Target, an HPt domain-containing protein from Nitrososphaerota: MSEEFLRVAKKEVSDDISAIGNLLKTCSTDSDVQKTASEIEKHIHKIKGLAPMMGQVEIGEVAALLDTLLKLVVSGRKIDGIYETLCSSFDTMDKKINGLDSDMLSLRSQILQVHKSVLQ

Starting nanobody, numbered sequentially along the chain: EVQLVESGGRLVRTGGSLRLSCAASGLPFGLFDVSWFRQAPGKEREVVADISSSGSSTWHADFVKGRFTISRDNAKNTVYLQMNSLKPEDTAVYYCARANPLRRGEYKHWGQGTQVTVSS

Predicted structure:
């Protein structure tokens, strides 16, 4: 991978993470996420594909779990805790991509625990 | 509905020790960054310590460094503040607060506070 590819990929992943944060700022509840889920899922899907290619394997793994959850929400499924999961995921991914202290493995484990009835 | 409840505040003598607890409820619990604040009578609320959601990153204000230690037990949904070498200047109401995952530097949820009084 060239240095230019990695710079562009990091910017694109960062931009998608920021867009998710902005969308979540218009939400307050799981029900609000229902209305916005399709837009959030588009950004998550791009992160899922691109983050591993720039060496952010952990971001990619979390994005894969969130993509699964968001596809269910888009299909009409109600998922308790989805708003708080998305908010915490945004915060942790944003810290990670900006080189701040973060714990992506703990985030992944919490997503699996909170949503085990739909992710298993 | 995230809720934070502080406990453990009491009267202690100068040089004594005390451990405060901040019990949290709501989903997803282990994804919250938490701060301890204190407010002495007639003074503004000031941050004492911060802890990341996994517990991997902590920060302590200079006026408590070496004396106070923030920690958490995510299995028990609890954040702690261990206070050693207490001084009369530490007399305050202590609050725990959840950091806003969408807006850094802001706080979403506050506890009701627990009173710590340090006597000569």
């Amino acid at each position: 991978m060239s240095e230019e590819f990695l710079r562009v990929a990091k910017k694109e992943v960062s931009d998608d993470i920021s867009a998710i944060g902005n969308l979540l700022k218009t939400c307050s509840t799981d029900s609000d996420v229902q209305k916005t889920a399709s837009e959030i899922e588009k950004h998550i899907h791009k992160i899922k594909g691109l983050a591993p290619m720039m060496g952010q394997v952990e971001i990619g793994e979390v994005a894969a779990l969130l993509d699964t959850l968001l596809k269910l929400v888009v299909s009409g499924r109600k998922i308790d805790g989805i708003y708080e999961t998305l908010c915490s995921s945004f915060d942790t991914m944003d810290k990670k991509i900006n080189g701040l202290d973060s714990d992506m493995l703990s985030l992944r484990s919490q997503i699996l625990q909170v949503h085990k009835s739909v992710l298993q | 509905e995230v809720q934070l409840v502080e406990s453990g505040g009491r009267l202690v003598r100068t040089g004594g020790s005390l451990r405060l607890s901040c019990a949290a409820s709501g989903l997803p619990f282990g994804l919250f960054d938490v701060s301890w604040f204190r407010q002495a009578p007639g003074k503004e609320r000031e941050v004492v310590a911060d802890i990341s959601s996994s517990g991997s990153s902590t920060w302590h204000a200079d006026f408590v460094k070496g004396r106070f230690t923030i920690s958490r037990d995510n299995a028990k949904n609890t954040v702690y503040l261990q206070m050693n070498s207490l001084k009369p200047e530490d007399t305050a109401v202590y609050y725990c607060a959840r950091a806003n995952p969408l807006r850094r530097g802001e706080y979403k949820h506050w506890g009701q506070g627990t009173q710590v009084t340090v006597s000569s």

All structures and changes in binding described here were computed, not measured.

## Variant 1: L102M

L102M, in CDR3, was predicted to weaken binding and was not kept. Binder Leu102 had rested against target Leu24, Lys25, Cys87 and Phe90. Methionine reached target Gly21 instead of Lys25, and binder Arg103 also left Lys25. This largely hydrophobic patch may suit a compact, branched side chain better than a flexible one.

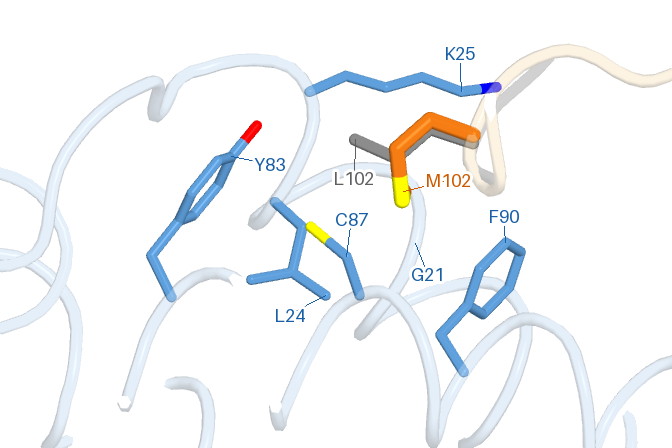
L102M, with the old side chain gray, the new one orange, and target residues including Leu24, Cys87 and Phe90 blue. These views use one predicted model apiece and draw its polar contacts as dashes; only those that persist from model to model count as bonds in the text.

## Variant 2: P101I

The CDR3 substitution P101I greatly weakened predicted binding, so the starting design remained the running best. Binder Pro101 had lain against target Cys87 and Asp91, whereas the variant could not be placed reliably. Proline's ring may hold the loop in the shape this surface requires.

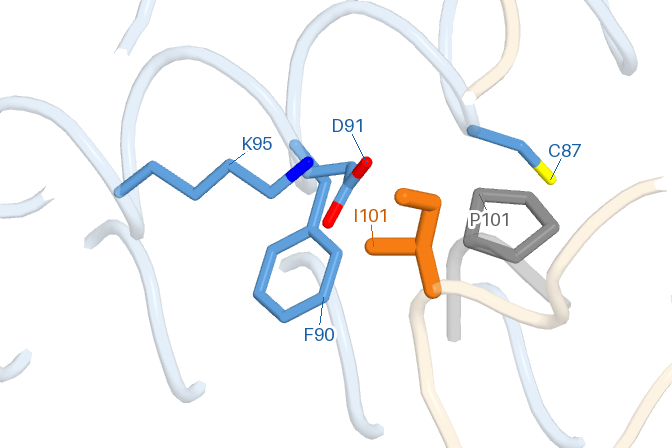
P101I laid onto the earlier pose, near target Cys87, Phe90, Asp91 and Lys95.

## Variant 3: P28Y and L31R

Together, P28Y and L31R in CDR1 were predicted to strengthen binding, and both were carried forward. Binder Pro28 had touched only target Val114. Tyrosine extended over Glu84, Thr85, Ser88 and Gln110 as well, hydrogen bonding to Thr85.

Binder Leu31 had packed against target Ser88, Leu107 and Gln110. Arginine stayed on Leu107 and hydrogen bonded to Thr92, Ser106, Gln110 and the Asp103 backbone. Both larger side chains reached more of the target, so neither could be credited alone.

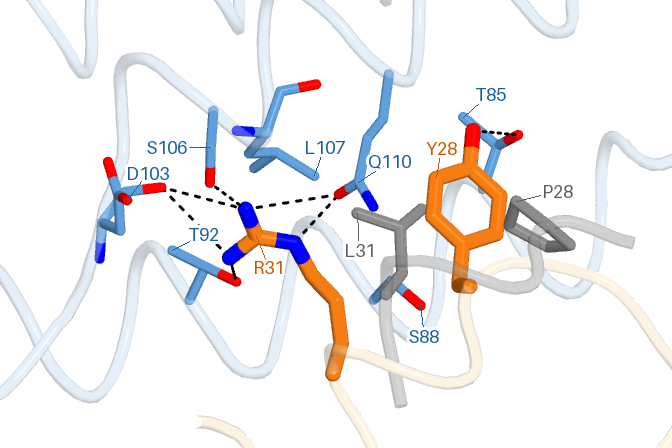
P28Y and L31R among target residues including Thr85, Thr92, Asp103, Ser106 and Gln110.

## Variant 4: L27F

With L27F in CDR1, predicted binding weakened sharply, and the substitution was dropped. In the running best, binder Leu27 sat against target Gly81 and Val114. The variant had no dependable bound arrangement, perhaps because a rigid ring did not fit there.

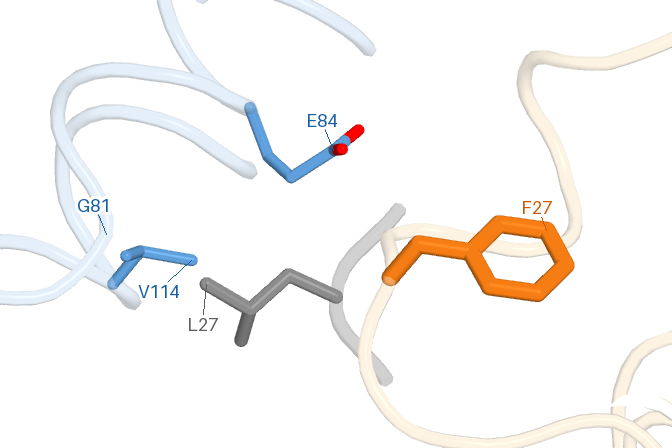
L27F laid onto the earlier pose, beside target Gly81, Glu84 and Val114.

## Variant 5: A99K

A99K, in CDR3, was predicted to strengthen binding and joined the running best. Neither alanine nor lysine made lasting contact with the target, although binder Lys108 gained packing and a hydrogen bond with target Tyr83. An indirect effect on the loop was possible, but the contacts did not establish the cause.

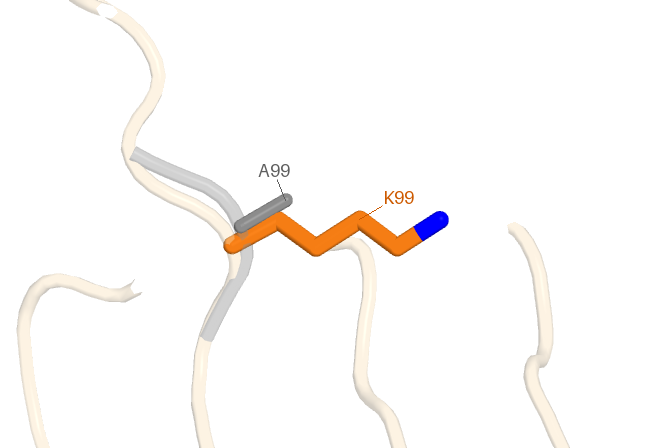
A99K, with no target residue close enough to be drawn.

## Variant 6: R31F

Predicted binding strengthened with R31F in CDR1, which was kept. The arginine's hydrogen bonds gave way to a phenyl ring lying across target Glu84, Thr85, Ser88, Leu107, Gln110 and Val114. The binder shifted: its Tyr28 exchanged the hydrogen bond to target Thr85 for one to the Gly81 backbone, and its Ser54 bonded to target Asp103. Broad aromatic packing against these helices may be worth more than polar bonds, which compete with water.

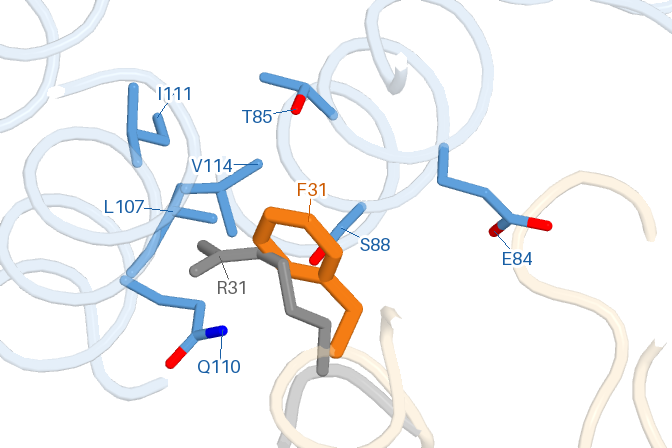
R31F, with the old binder laid onto the new pose, near target Ser88, Leu107, Gln110 and Val114.

## Variant 7: R104K

R104K, in CDR3, left predicted binding about the same and was not adopted. Binder Arg104 had formed salt bridges with target Asp91 and Asp94, while lysine reached only Asp94. A positive charge beside this acidic patch may have been enough.

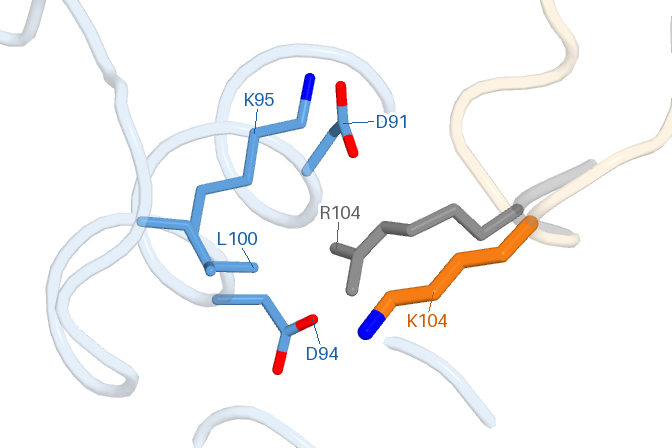
R104K near target Asp91, Asp94, Lys95 and Leu100.

## Variant 8: S54R

No appreciable change in binding was predicted for S54R in CDR2, and serine stayed. Its hydrogen bond to target Asp103 was replaced in the variant by salt bridges to Asp101 and Asp103. The binder also shifted, rearranging its Tyr28 contacts and taking its Phe31 off target Glu84. That movement, or the cost of stripping water from the charges, may have offset the new pairing.

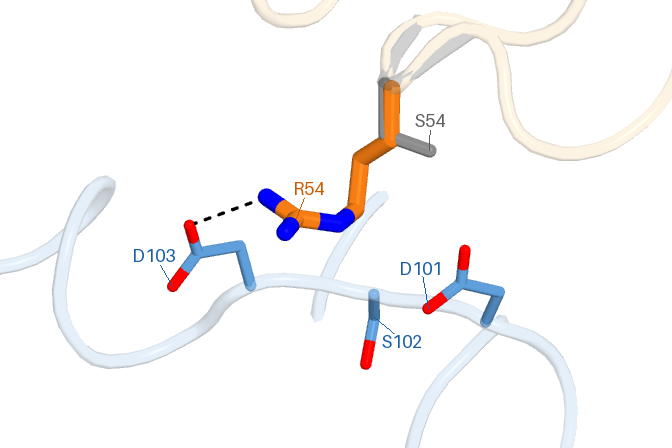
S54R, with the old binder laid onto the new pose, beside target Asp101, Ser102 and Asp103.

## Variant 9: G30Y and L102W

Combining G30Y in CDR1 with L102W in CDR3 was predicted to weaken binding greatly, and neither was kept. Binder Gly30 had only grazed target Gln110, while binder Leu102 occupied the patch around target Leu24 and Phe90. No trustworthy complex emerged. Tryptophan may have been too bulky, but its effect could not be separated from the tyrosine's.

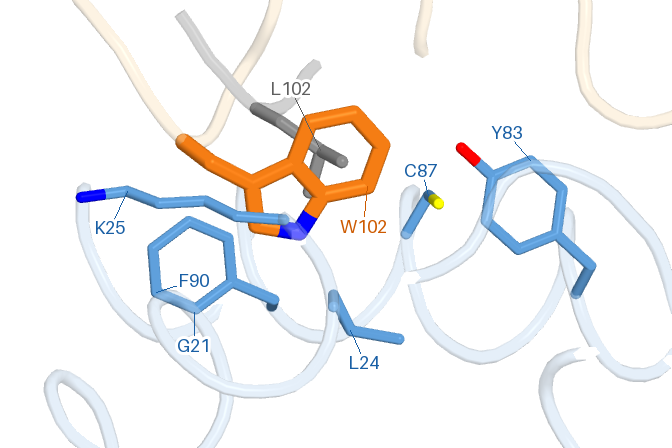
L102W near target Leu24, Lys25, Tyr83, Cys87 and Phe90.

## Variant 10: F32G and R103K

F32G in CDR1, paired with R103K in CDR3, made predicted binding much weaker, and both were discarded. Binder Phe32 had only brushed target Glu84, and glycine made no lasting contact. Binder Arg103 had packed against target Lys25 despite their like charges, whereas lysine scarcely reached it. The binder moved, and its Tyr28 and Phe31 left target Glu84. Phe32 may support CDR1 from within, though either substitution could have been responsible.

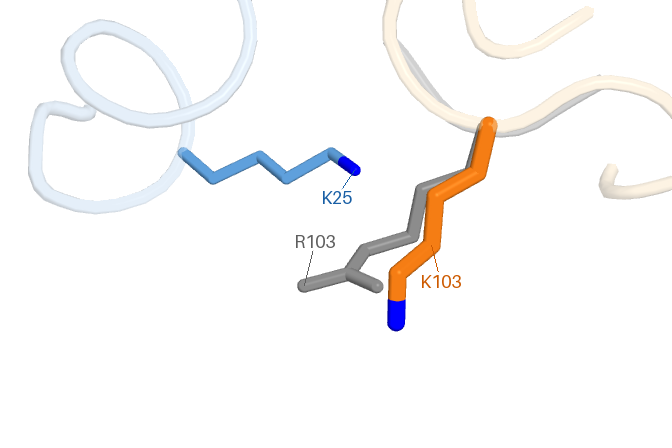
R103K beside target Lys25.

## Variant 11: P101Y

P101Y was predicted to weaken binding severely and was set aside. Tyrosine retained the proline's contacts with target Cys87 and Asp91 and added Ser88. However, binder Asp33 lost its salt bridge to target Lys95, and binder Phe31 left target Glu84. The extra bulk apparently disturbed the surrounding interface.

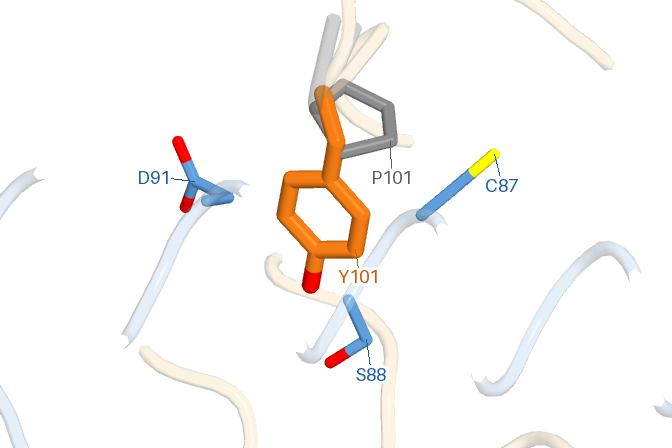
P101Y near target Cys87, Ser88 and Asp91.

## Variant 12: P101R

Predicted binding weakened with P101R, leaving the running best unchanged. Arginine covered the proline's contacts, reached target Ser88 and formed a salt bridge with Asp91, but came near the positive Lys95. Binder Asp33 lost its bridge to that lysine, and binder Ser57 lost its hydrogen bond to target Asp101. With isoleucine and tyrosine also disfavored, proline's small size and rigidity seemed more valuable than added contacts.

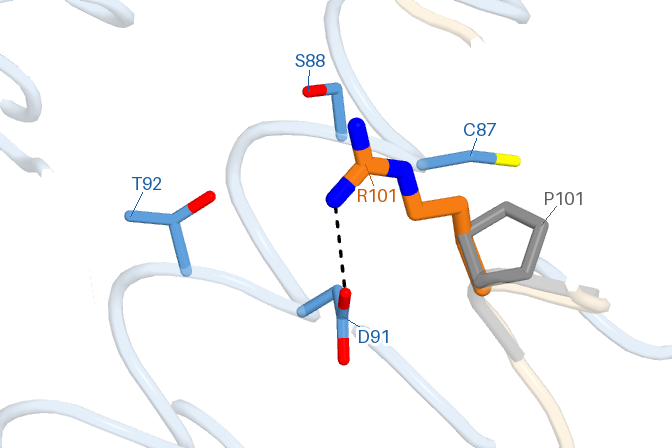
P101R near target Cys87, Ser88, Asp91 and Thr92.

## Variant 13: L102D

A large weakening of binding was predicted for L102D, which was not retained. Leucine had packed against target Leu24, Lys25, Cys87 and Phe90, but the variant's position on the target was uncertain. A short, charged side chain would probably cover this patch poorly and be costly to bury.

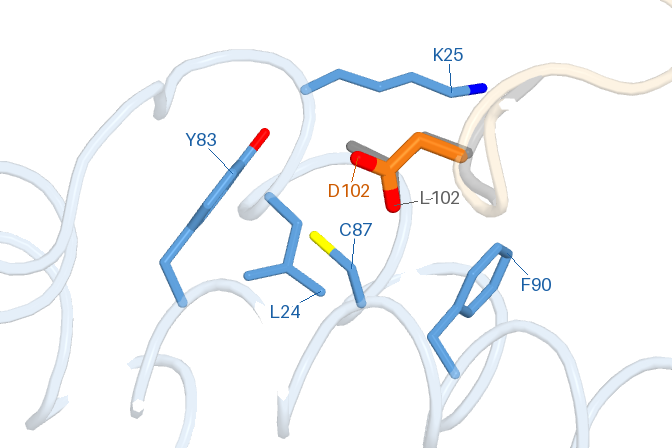
L102D laid onto the earlier pose, near target Leu24, Lys25, Cys87 and Phe90.

## Variant 14: G30L

G30L, in CDR1, made little difference to predicted binding and was not carried forward. Where glycine had skimmed target Gln110, leucine packed against Gln110, Gln113 and Val114, and its backbone hydrogen bonded to Gln110. Binder Ser53 also bonded to that glutamine. The contacts did not explain why these additions brought no benefit.

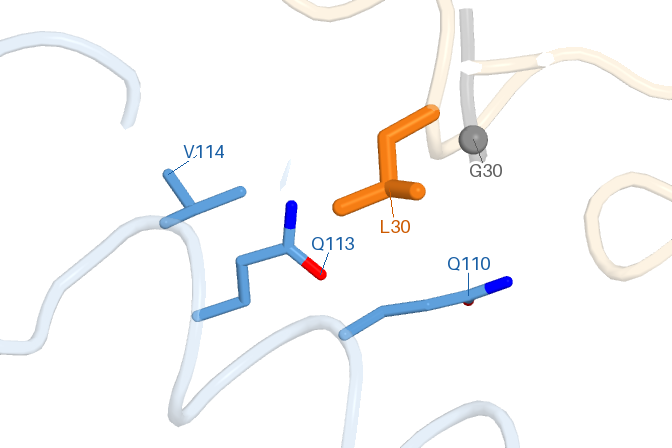
G30L beside target Gln110, Gln113 and Val114.

## Variant 15: K108I

Predicted binding held steady with K108I in CDR3, so lysine remained. In the running best, binder Lys108 made only glancing contact with target Tyr83, and isoleucine made none that persisted. There was apparently little to lose.

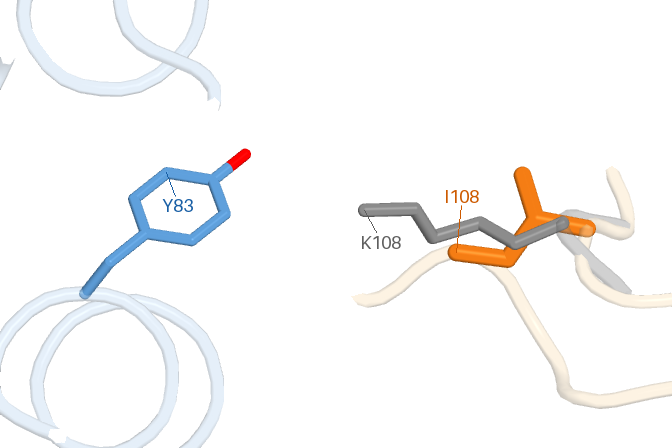
K108I near target Tyr83.

## Variant 16: Y28P and F29L

Y28P and F29L, both in CDR1, were predicted to leave binding essentially unchanged and were not adopted. Restoring proline removed the tyrosine's contacts with target Gly81 and Glu84 but preserved Val114. Binder residue 29 had no stable target contact in either form. Meanwhile, the backbone of binder Phe31 hydrogen bonded to target Ser88, and binder Phe32 settled against Glu84, possibly compensating. Tyr28 therefore seemed dispensable in this setting.

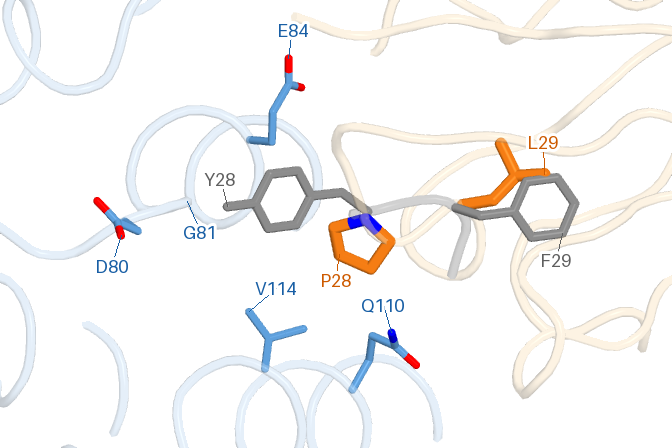
Y28P and F29L near target residues including Gly81, Glu84 and Val114.

## The overall best

The best design was variant 6, carrying P28Y, L31F (by way of arginine) and A99K. It was predicted to bind far more strongly than the starting nanobody, with a confidently modelled interface.

Its sequence: EVQLVESGGRLVRTGGSLRLSCAASGLYFGFFDVSWFRQAPGKEREVVADISSSGSSTWHADFVKGRFTISRDNAKNTVYLQMNSLKPEDTAVYYCARKNPLRRGEYKHWGQGTQVTVSS

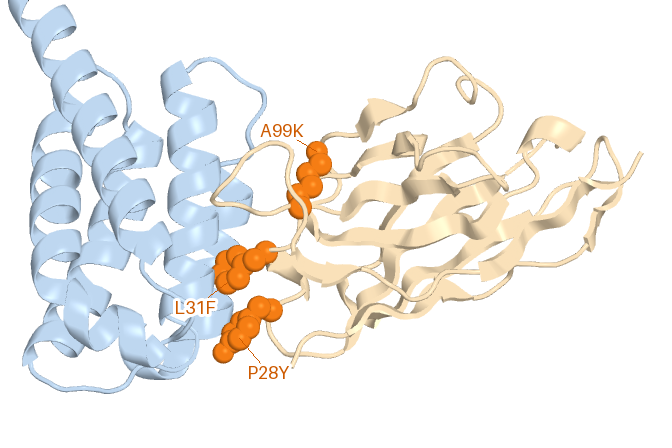
The whole final complex, with the target pale blue, the binder pale orange and side chains that differ from the start as orange spheres.

## What this target wants from a binder

The predictions favored hydrophobic anchors in both CDR1 and CDR3. At binder position 31, they favored phenylalanine spread over the helical surface around target Ser88, Leu107 and Val114. At binder position 102, they favored leucine against target Leu24, Cys87 and Phe90, preceded by a compact, rigid Pro101. Binder Lys99 was preferred to alanine without directly engaging the target.

Polar contacts surrounded these anchors. Binder Asp33 paired with target Lys95, binder Arg98 with target Glu84, and binder Arg104 with target Asp91 and Asp94, while the CDR2 serines hydrogen bonded to target Asp101 and Asp103. Asp33 and Arg98 were never varied, so their value was untested. Lysine at binder position 104, arginine at 54, leucine at 30 and isoleucine at 108 were tolerated without predicted gain.

The predictions argued against replacing binder Pro101, putting aspartate or methionine at 102, or enlarging Leu27 to phenylalanine. They also disfavored G30Y with L102W, and F32G with R103K, though these were tested only as pairs. Extra contacts alone were a poor guide to predicted binding, particularly when existing ones were displaced.